# Shaping a minibinder against a Methanoplanus pathogenicity locus protein

A tryptophan offers its broad indole ring to the binder at this site on the pathogenicity locus protein of Methanoplanus sp. FWC-SCC4. Our binder is a helical protein of 94 residues. Every structure here is computed, and every binding outcome is inferred from those structures rather than measured.

Target sequence: MELTDIPGVGRTIAADLREAGYSSVSDLKGEVPEDIFFKINYLHRGNVHRSFLYVLRSAVYYADNIESRCLDPELLQWWKWMDG

Starting binder: SLARRIARAADLLISIQGGLEASPEVSPENREVVRQHREKLERLADRGEVTLEDLKEVYDALKAVESELPALPEMLAVAEEILEMLEAERARLQ

Folding the sequences together gives this model.
Amino acid sequence: MELTDIPGVGRTIAADLREAGYSSVSDLKGEVPEDIFFKINYLHRGNVHRSFLYVLRSAVYYADNIESRCLDPELLQWWKWMDG
Amino acid sequence: SLARRIARAADLLISIQGGLEASPEVSPENREVVRQHREKLERLADRGEVTLEDLKEVYDALKAVESELPALPEMLAVAEEILEMLEAERARLQ
Repeated sequence: MELTDIPGVGRTIAADLREAGYSSVSDLKGEVPEDIFFKINYLHRGNVHRSFLYVLRSAVYYADNIESRCLDPELLQWWKWMDG
Repeated sequence: SLARRIARAADLLISIQGGLEASPEVSPENREVVRQHREKLERLADRGEVTLEDLKEVYDALKAVESELPALPEMLAVAEEILEMLEAERARLQ
């Protein structure tokens, strides 16, 4: 499965993930979204808005659950993963 | 780079547009307007040609239909923060 199959992950976000070492949906399975965010934010010199973390939370959820097909479609929306 | 950050922001706005298009609460008329803006933004993103002005146009169009979905104000507050960050970066590079 391609990274761009993940809702909210477009061409540029997929390139960010590949540069950080995550080349496929399976590479995200079991990952900690905050760790991915810190890595990408470091690679981009701290200019990545926190909303990218919300997208990463949704993306890891997708990767963890897509094979079982037990996805909650609402949890594919990054705004469901905001703080608070 | 600024161009890359703009392109990343386009991905975010496209996801908001997709959410509106999938929502039964959105009127057919407003859904069509959102779809047209999303298809234009996607074409620009595919060509690597998104500008900050393109993002502002999409933001304004989404703001005009903000009442269609209860969660949209919070999503647009995030988009506004991103646009402010991008504008500040562009100003620094001049």

That tryptophan, target Trp78, meets the binder's first and fourth helices. Helix 1 also reaches the target's stretch from Gly10 to Glu19, while helix 4 lies against target His49. Each design is made from, and compared with, the best so far, which we call the reference.

## M75A

Binder Met75, in helix 4, rests against target Trp78 and Trp79. Is predicted binding weaker or stronger with M75A?

Stronger, and this becomes the reference. Alanine still touches both rings. Binder Ile16 now reaches target Trp79, and binder Leu12 gains a backbone hydrogen bond to Trp78. Binder Ser15 loses its hydrogen bond to Trp78, and binder Asp46 its salt bridge with target Arg11. The smaller side chain probably lets the tryptophans settle closer.

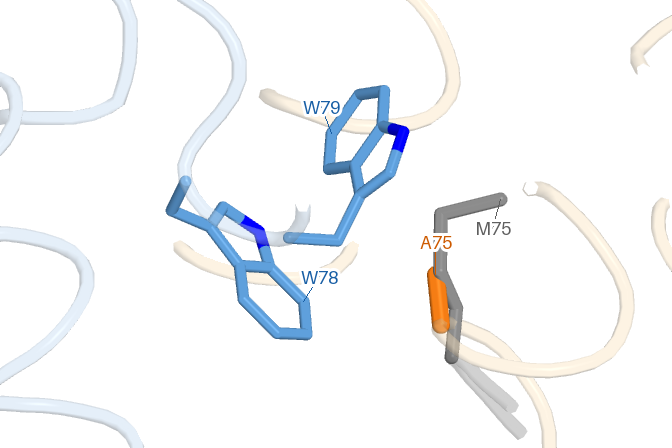
M75A beside target Trp78 and Trp79, with the old side chain gray, the new one orange and target residues blue. Each close-up shows one of several predicted models, with close polar atoms joined by dashes; the description keeps to bonds found in a majority of the models.

## E74K

Binder Glu74, in helix 4, only grazes target Met82. Should we expect E74K to improve, impair or maintain binding?

It likely maintains it, so the reference stays. Lysine merely brushes target Met82 and Gly84, perhaps too lightly for the reversed charge to matter.

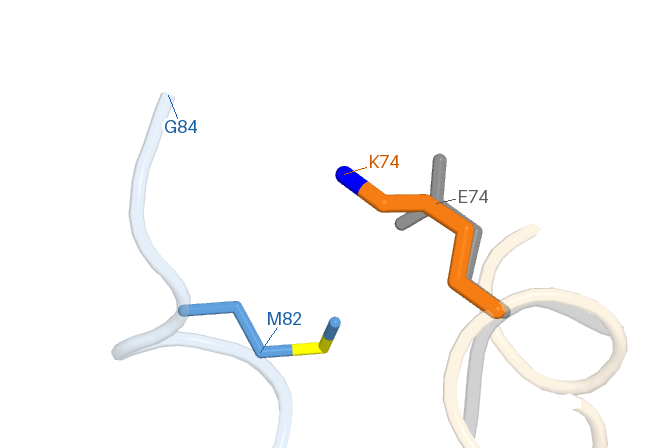
E74K with target Met82 and Gly84.

## D46N

Binder Asp46, in helix 2, now makes only faint contact with target Arg11. Is the D46N design predicted to bind more tightly or more loosely?

Neither, and the edit is set aside. Asn46 makes a backbone hydrogen bond to Arg11. With the salt bridge already gone, removing the charge presumably costs little.

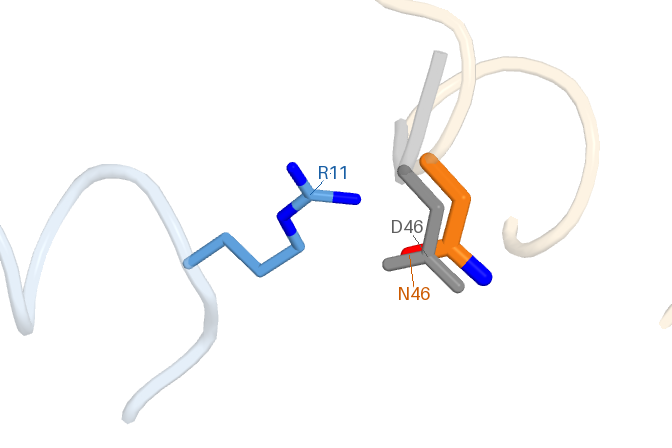
D46N with target Arg11.

## A7G

Binder Ala7, in helix 1, sits against target Thr12. What affinity change is expected from A7G?

A large predicted increase, giving us a new reference. Gly7 hardly touches Thr12, but binder Arg4 now lies against it. Binder Arg8 gains a hydrogen bond to target His44 and leaves target Ile13. Glycine usually destabilizes a helix, so removing the methyl group may repay that cost by letting helix 1 seat better.

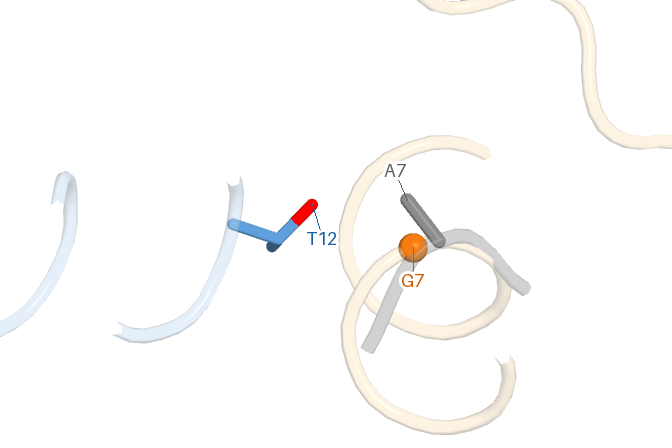
A7G with target Thr12.

## T51S

Binder Thr51 lies in a loop, with no lasting target contact. In the model, does T51S tighten or loosen the complex?

Neither, so we keep the reference. Serine also stays clear of the target, which probably explains the indifference.

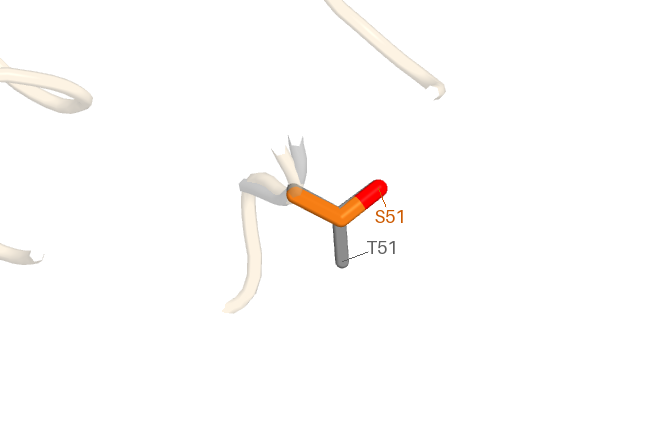
T51S, with no target residue near enough to draw.

## M85D

Binder Met85, in helix 4, leans on target His49. Would M85D hurt the modelled grip?

No, binding should hold steady, and the reference stands. Aspartate only skims His49, and binder Ala75 loses contact with target Trp78. The methionine's contact appears dispensable.

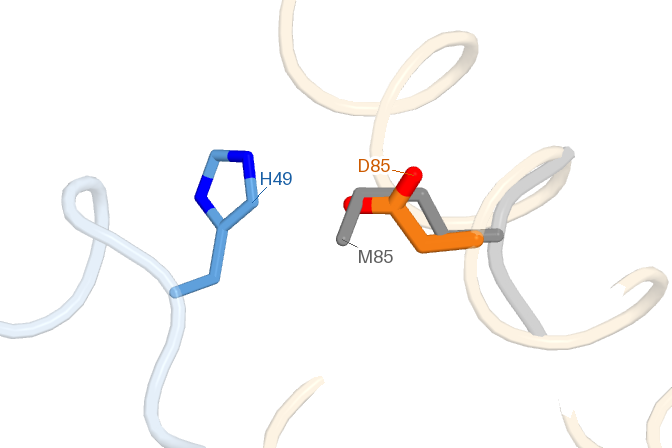
M85D with target His49.

## V78Q

Binder Val78, in helix 4, touches target Trp78. Weaker or stronger: what is the prediction for V78Q?

Neither, and valine stays. Glutamine reaches target His49 and Met82 as well as Trp78. Binder Arg8 trades its hydrogen bond to target His44 for contact with target Ile13 and Phe52, while binder Leu12 leaves target Ser51 and binder Met85 leaves His49. The gains and losses may cancel.

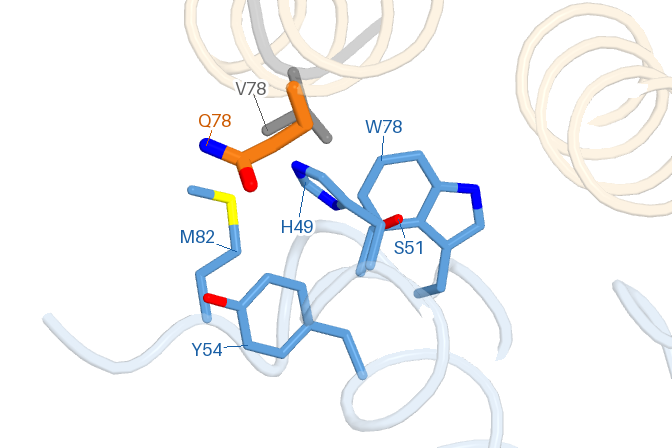
V78Q with target His49, Ser51, Tyr54, Trp78 and Met82.

## L12K and E81P

Binder Leu12, in helix 1, nestles against target Ser51 and Trp78, with a backbone hydrogen bond to the latter. Binder Glu81, in helix 4, hydrogen-bonds to target His49. Do L12K and E81P together improve, impair or maintain predicted binding?

They impair it severely, and both are dropped. Lys12 keeps leucine's contacts, adds a hydrogen bond to Ser51 and reaches target Val55, while Pro81 has no stable partner. Binder Arg8 regains target Ile13, and binder Ala75 loses Trp78. A partly buried charge, a proline in a helix and the lost His49 bond could each hurt; this design cannot separate them.

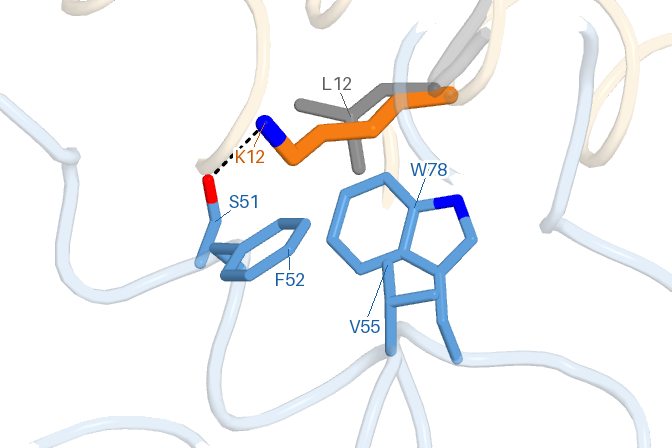
L12K with target Ser51, Phe52, Val55 and Trp78.

## E81R

In the reference, binder Glu81 still has its hydrogen bond to target His49. What is the expected affinity change for E81R?

A decrease, so glutamate stays. Arginine finds no lasting contact. A carboxylate can accept a hydrogen bond from histidine and arginine's side chain cannot, which plausibly explains the loss.

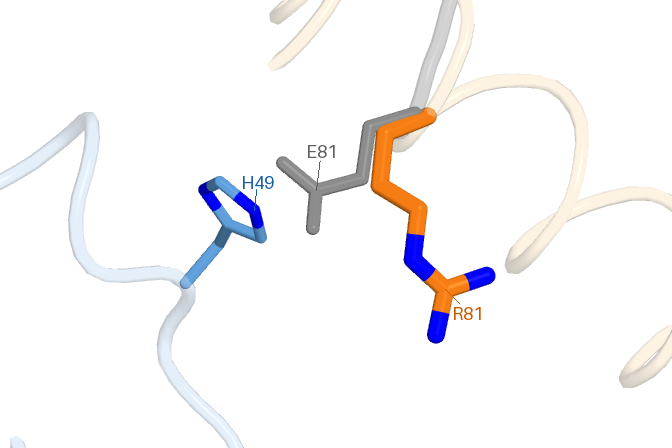
E81R with target His49.

## R4E

Binder Arg4, in helix 1, touches target Thr12 and forms salt bridges with target Asp16 and Glu19. Does R4E tighten or loosen the computed complex?

It loosens it, and we retain arginine. Glu4 only grazes target Thr12 and His44, and the salt bridges disappear. Binder Arg8 picks up Thr12 but loses its His44 hydrogen bond. This acidic patch probably repels another acid.

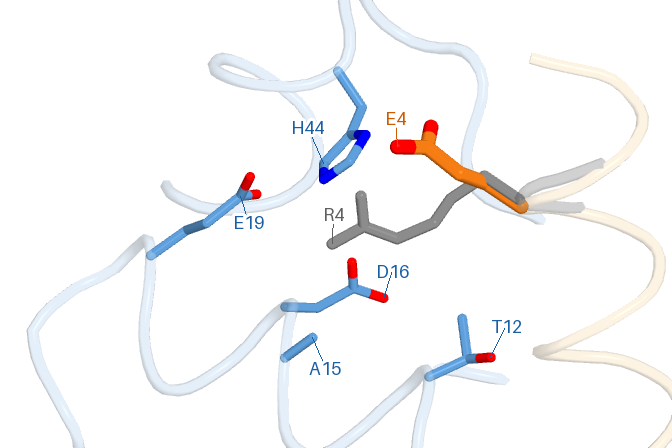
R4E with target Thr12, Ala15, Asp16, Glu19 and His44.

## A71Q

Binder Ala71, in helix 4, lightly brushes target Trp79 and Lys80. Would A71Q hurt the predicted grip?

No, it should hold steady, leaving the reference unchanged. Glutamine settles against Lys80, but touching a flexible lysine at the interface's edge probably earns little.

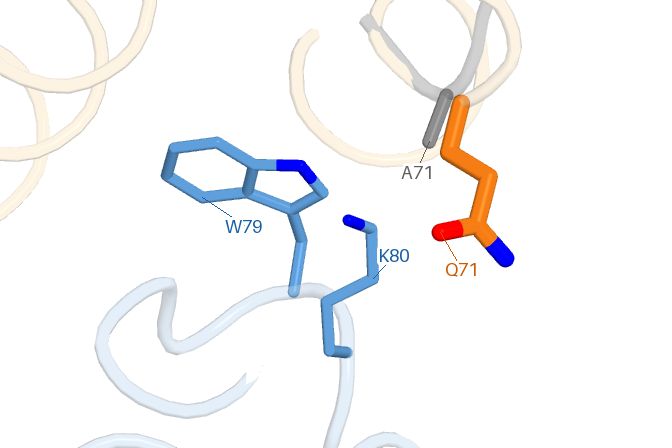
A71Q with target Trp79 and Lys80.

## R8F and E74K

Binder Arg8, in helix 1, has a salt bridge with target Asp16, a hydrogen bond to target His44 and contact with target Val48. Binder Glu74 skims target Met82. Is predicted binding weaker or stronger with R8F and E74K?

Stronger, and both enter the reference. Phe8 exchanges arginine's partners for target Ile13, Ser51 and Phe52, while Lys74 still only skims Met82. Binder Arg4 leaves target Thr12, binder Leu12 leaves Ser51, and binder Asp11 loses its hydrogen bond to the backbone of target Gly10. Since E74K alone was neutral on an earlier reference, the likelier cause is the ring fitting a largely hydrophobic patch.

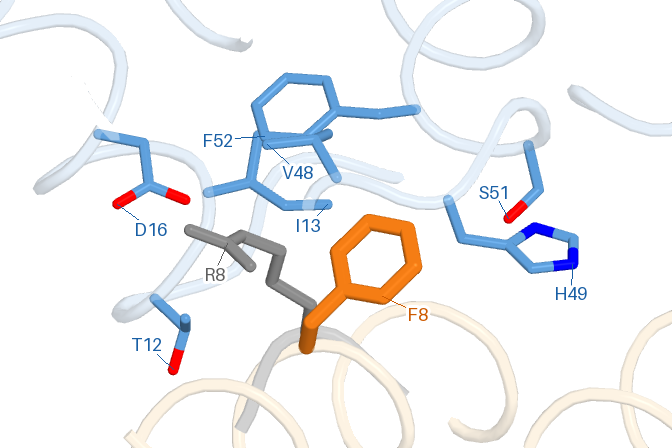
R8F with target residues including Ile13, Asp16, Val48, Ser51 and Phe52.

## F8S

Binder Phe8 now lies against target Ile13, Ser51 and Phe52. Should we expect F8S to improve, impair or maintain binding?

It likely impairs it, so phenylalanine remains. Serine scarcely reaches target Thr12, Ile13 and Asp16, though binder Leu12 regains Ser51. A small polar group presumably leaves the hydrophobic patch uncovered.

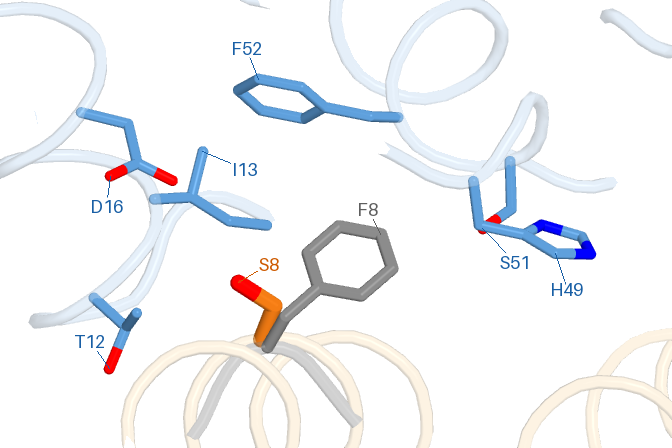
F8S with target Thr12, Ile13, Asp16, His49, Ser51 and Phe52.

## D11F

Binder Asp11, in helix 1, fits against target Gly10, Thr12 and Ile13, hydrogen-bonding to the backbone of Thr12 and Ile13. Is the D11F design predicted to bind more tightly or more loosely?

Far more loosely, and it is discarded. Phenylalanine keeps only the Gly10 contact, and binder Ala45 loses its backbone hydrogen bond to target Arg11. Aspartate probably caps the start of the target helix, where backbone NH groups need an acceptor that a phenyl ring cannot replace.

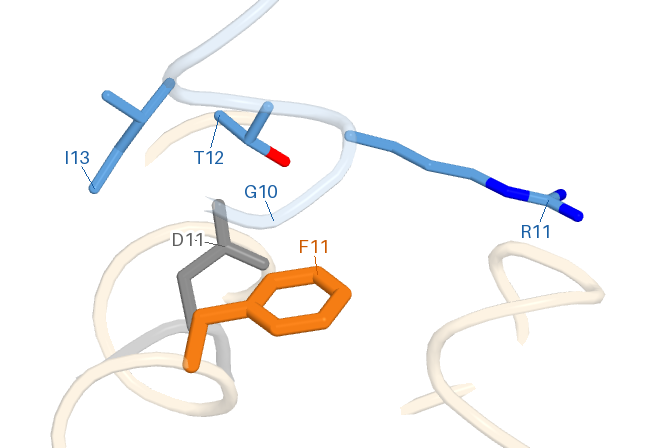
D11F with target Gly10, Arg11, Thr12 and Ile13.

## M85T

In this reference, binder Met85 only brushes target His49. What affinity change is expected from M85T?

None to speak of, so methionine stays. Threonine has no persistent contact, again suggesting a peripheral position. Binder Arg4 also loses its salt bridge with target Glu19, without evident cost.

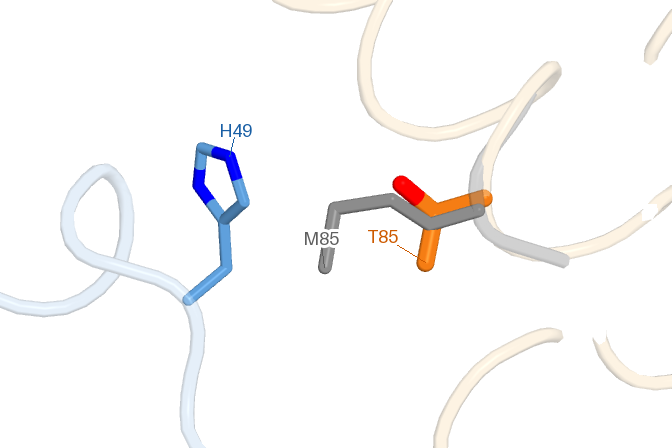
M85T with target His49.

## L12Y

Binder Leu12 rests on target Trp78 and makes a backbone hydrogen bond to it. In the model, does L12Y tighten or loosen the complex?

It loosens it greatly, and leucine is kept. Tyrosine touches target Ser51 and Trp78, but the backbone bond is gone. Binder Phe8 loses Ser51, and binder Val78 loses target Met82. New hydrogen bonds join binder Ser15 to Trp78 and the backbone of binder Gly19 to target Gln77, and binder Lys74 meets Met82, yet these do not compensate. The bulky ring may push the binder out of its preferred seat.

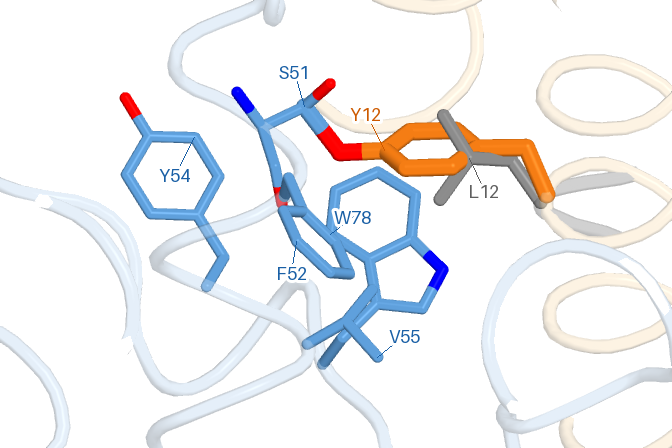
L12Y with target Ser51, Phe52, Tyr54, Val55 and Trp78.

## F8L

Return to binder Phe8, which spans target Ile13, Ser51 and Phe52. Would F8L hurt the modelled grip?

Yes, predicted binding weakens, and the reference stands. Leucine holds only Ile13, while binder Leu12 picks up Ser51. Taken with serine and arginine, this suggests that the patch favors the reach and flat face of a ring, beyond hydrophobicity alone.

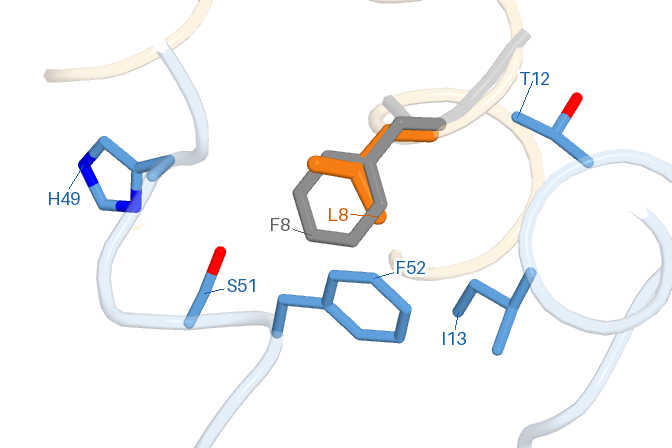
F8L with target Thr12, Ile13, His49, Ser51 and Phe52.

## R5L

Binder Arg5, in helix 1, makes glancing contact with target Asn47. Weaker or stronger: what is the prediction for R5L?

Neither, so arginine stays. Leucine makes no regular contact. Binder Arg4 swaps its salt bridge with target Glu19 for a hydrogen bond to the Asn47 backbone, apparently an even exchange.

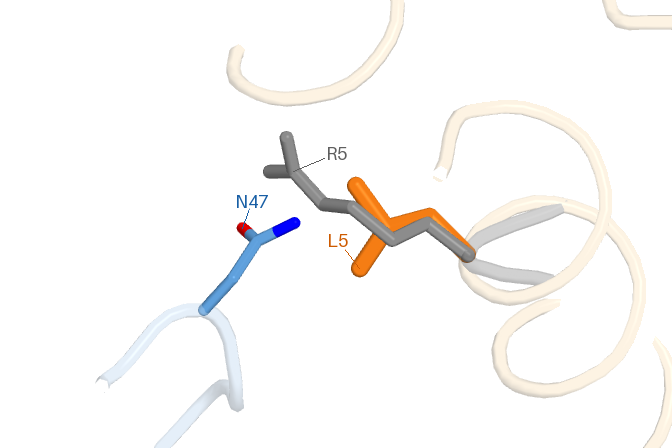
R5L with target Asn47.

## E81D

Binder Glu81 hydrogen-bonds to target His49 from helix 4. Should we expect E81D to improve, impair or maintain binding?

It likely maintains it, and the reference is unchanged. Aspartate preserves the bond, and binder Lys74 settles against target Met82. Given the arginine result, an acceptor seems to matter more than its exact reach.

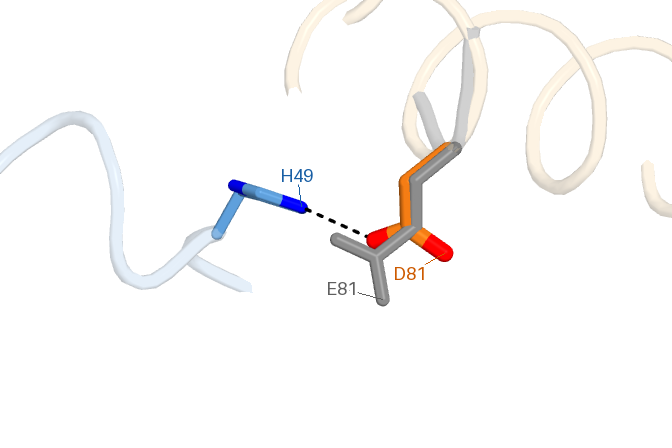
E81D with target His49.

## What the target wants

The best design combines A7G, R8F, E74K and M75A. It is predicted to bind far better than the start, and its interface is modelled with confidence.

Final binder: SLARRIGFAADLLISIQGGLEASPEVSPENREVVRQHREKLERLADRGEVTLEDLKEVYDALKAVESELPALPKALAVAEEILEMLEAERARLQ

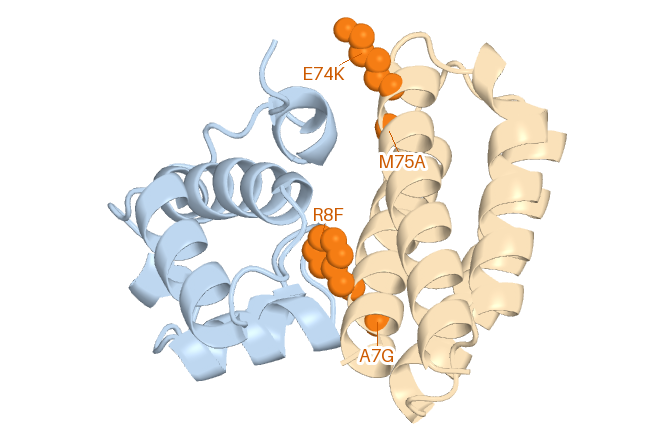
The whole final complex, with the target pale blue, the binder pale orange and side chains that differ from the start as orange spheres.

On binder helix 1, the predictions favor arginine at position 4 facing target Asp16 and Glu19, though the Glu19 bridge seems expendable. They favor glycine at 7 beside target Thr12, phenylalanine at 8 across target Ile13, Ser51 and Phe52, and aspartate at 11 bonded to the backbone of target Thr12 and Ile13.

Around target Trp78 and Trp79, they favor aliphatic side chains: binder Leu12, a small alanine at 75, and Ile16, which is never varied. At target His49, they favor either acid at binder position 81, alongside the likewise untested Ile82. Binder positions 5, 46, 51, 71, 74, 78 and 85 tolerate the edits tried, with no clear gain from any alone.

The predictions argue against reversing the charge at binder position 4 or 81, shrinking the ring at 8 to leucine or serine, and placing an aromatic residue at 11 or 12. They reward a close fit and matched polar partners, sometimes achieved by taking atoms away.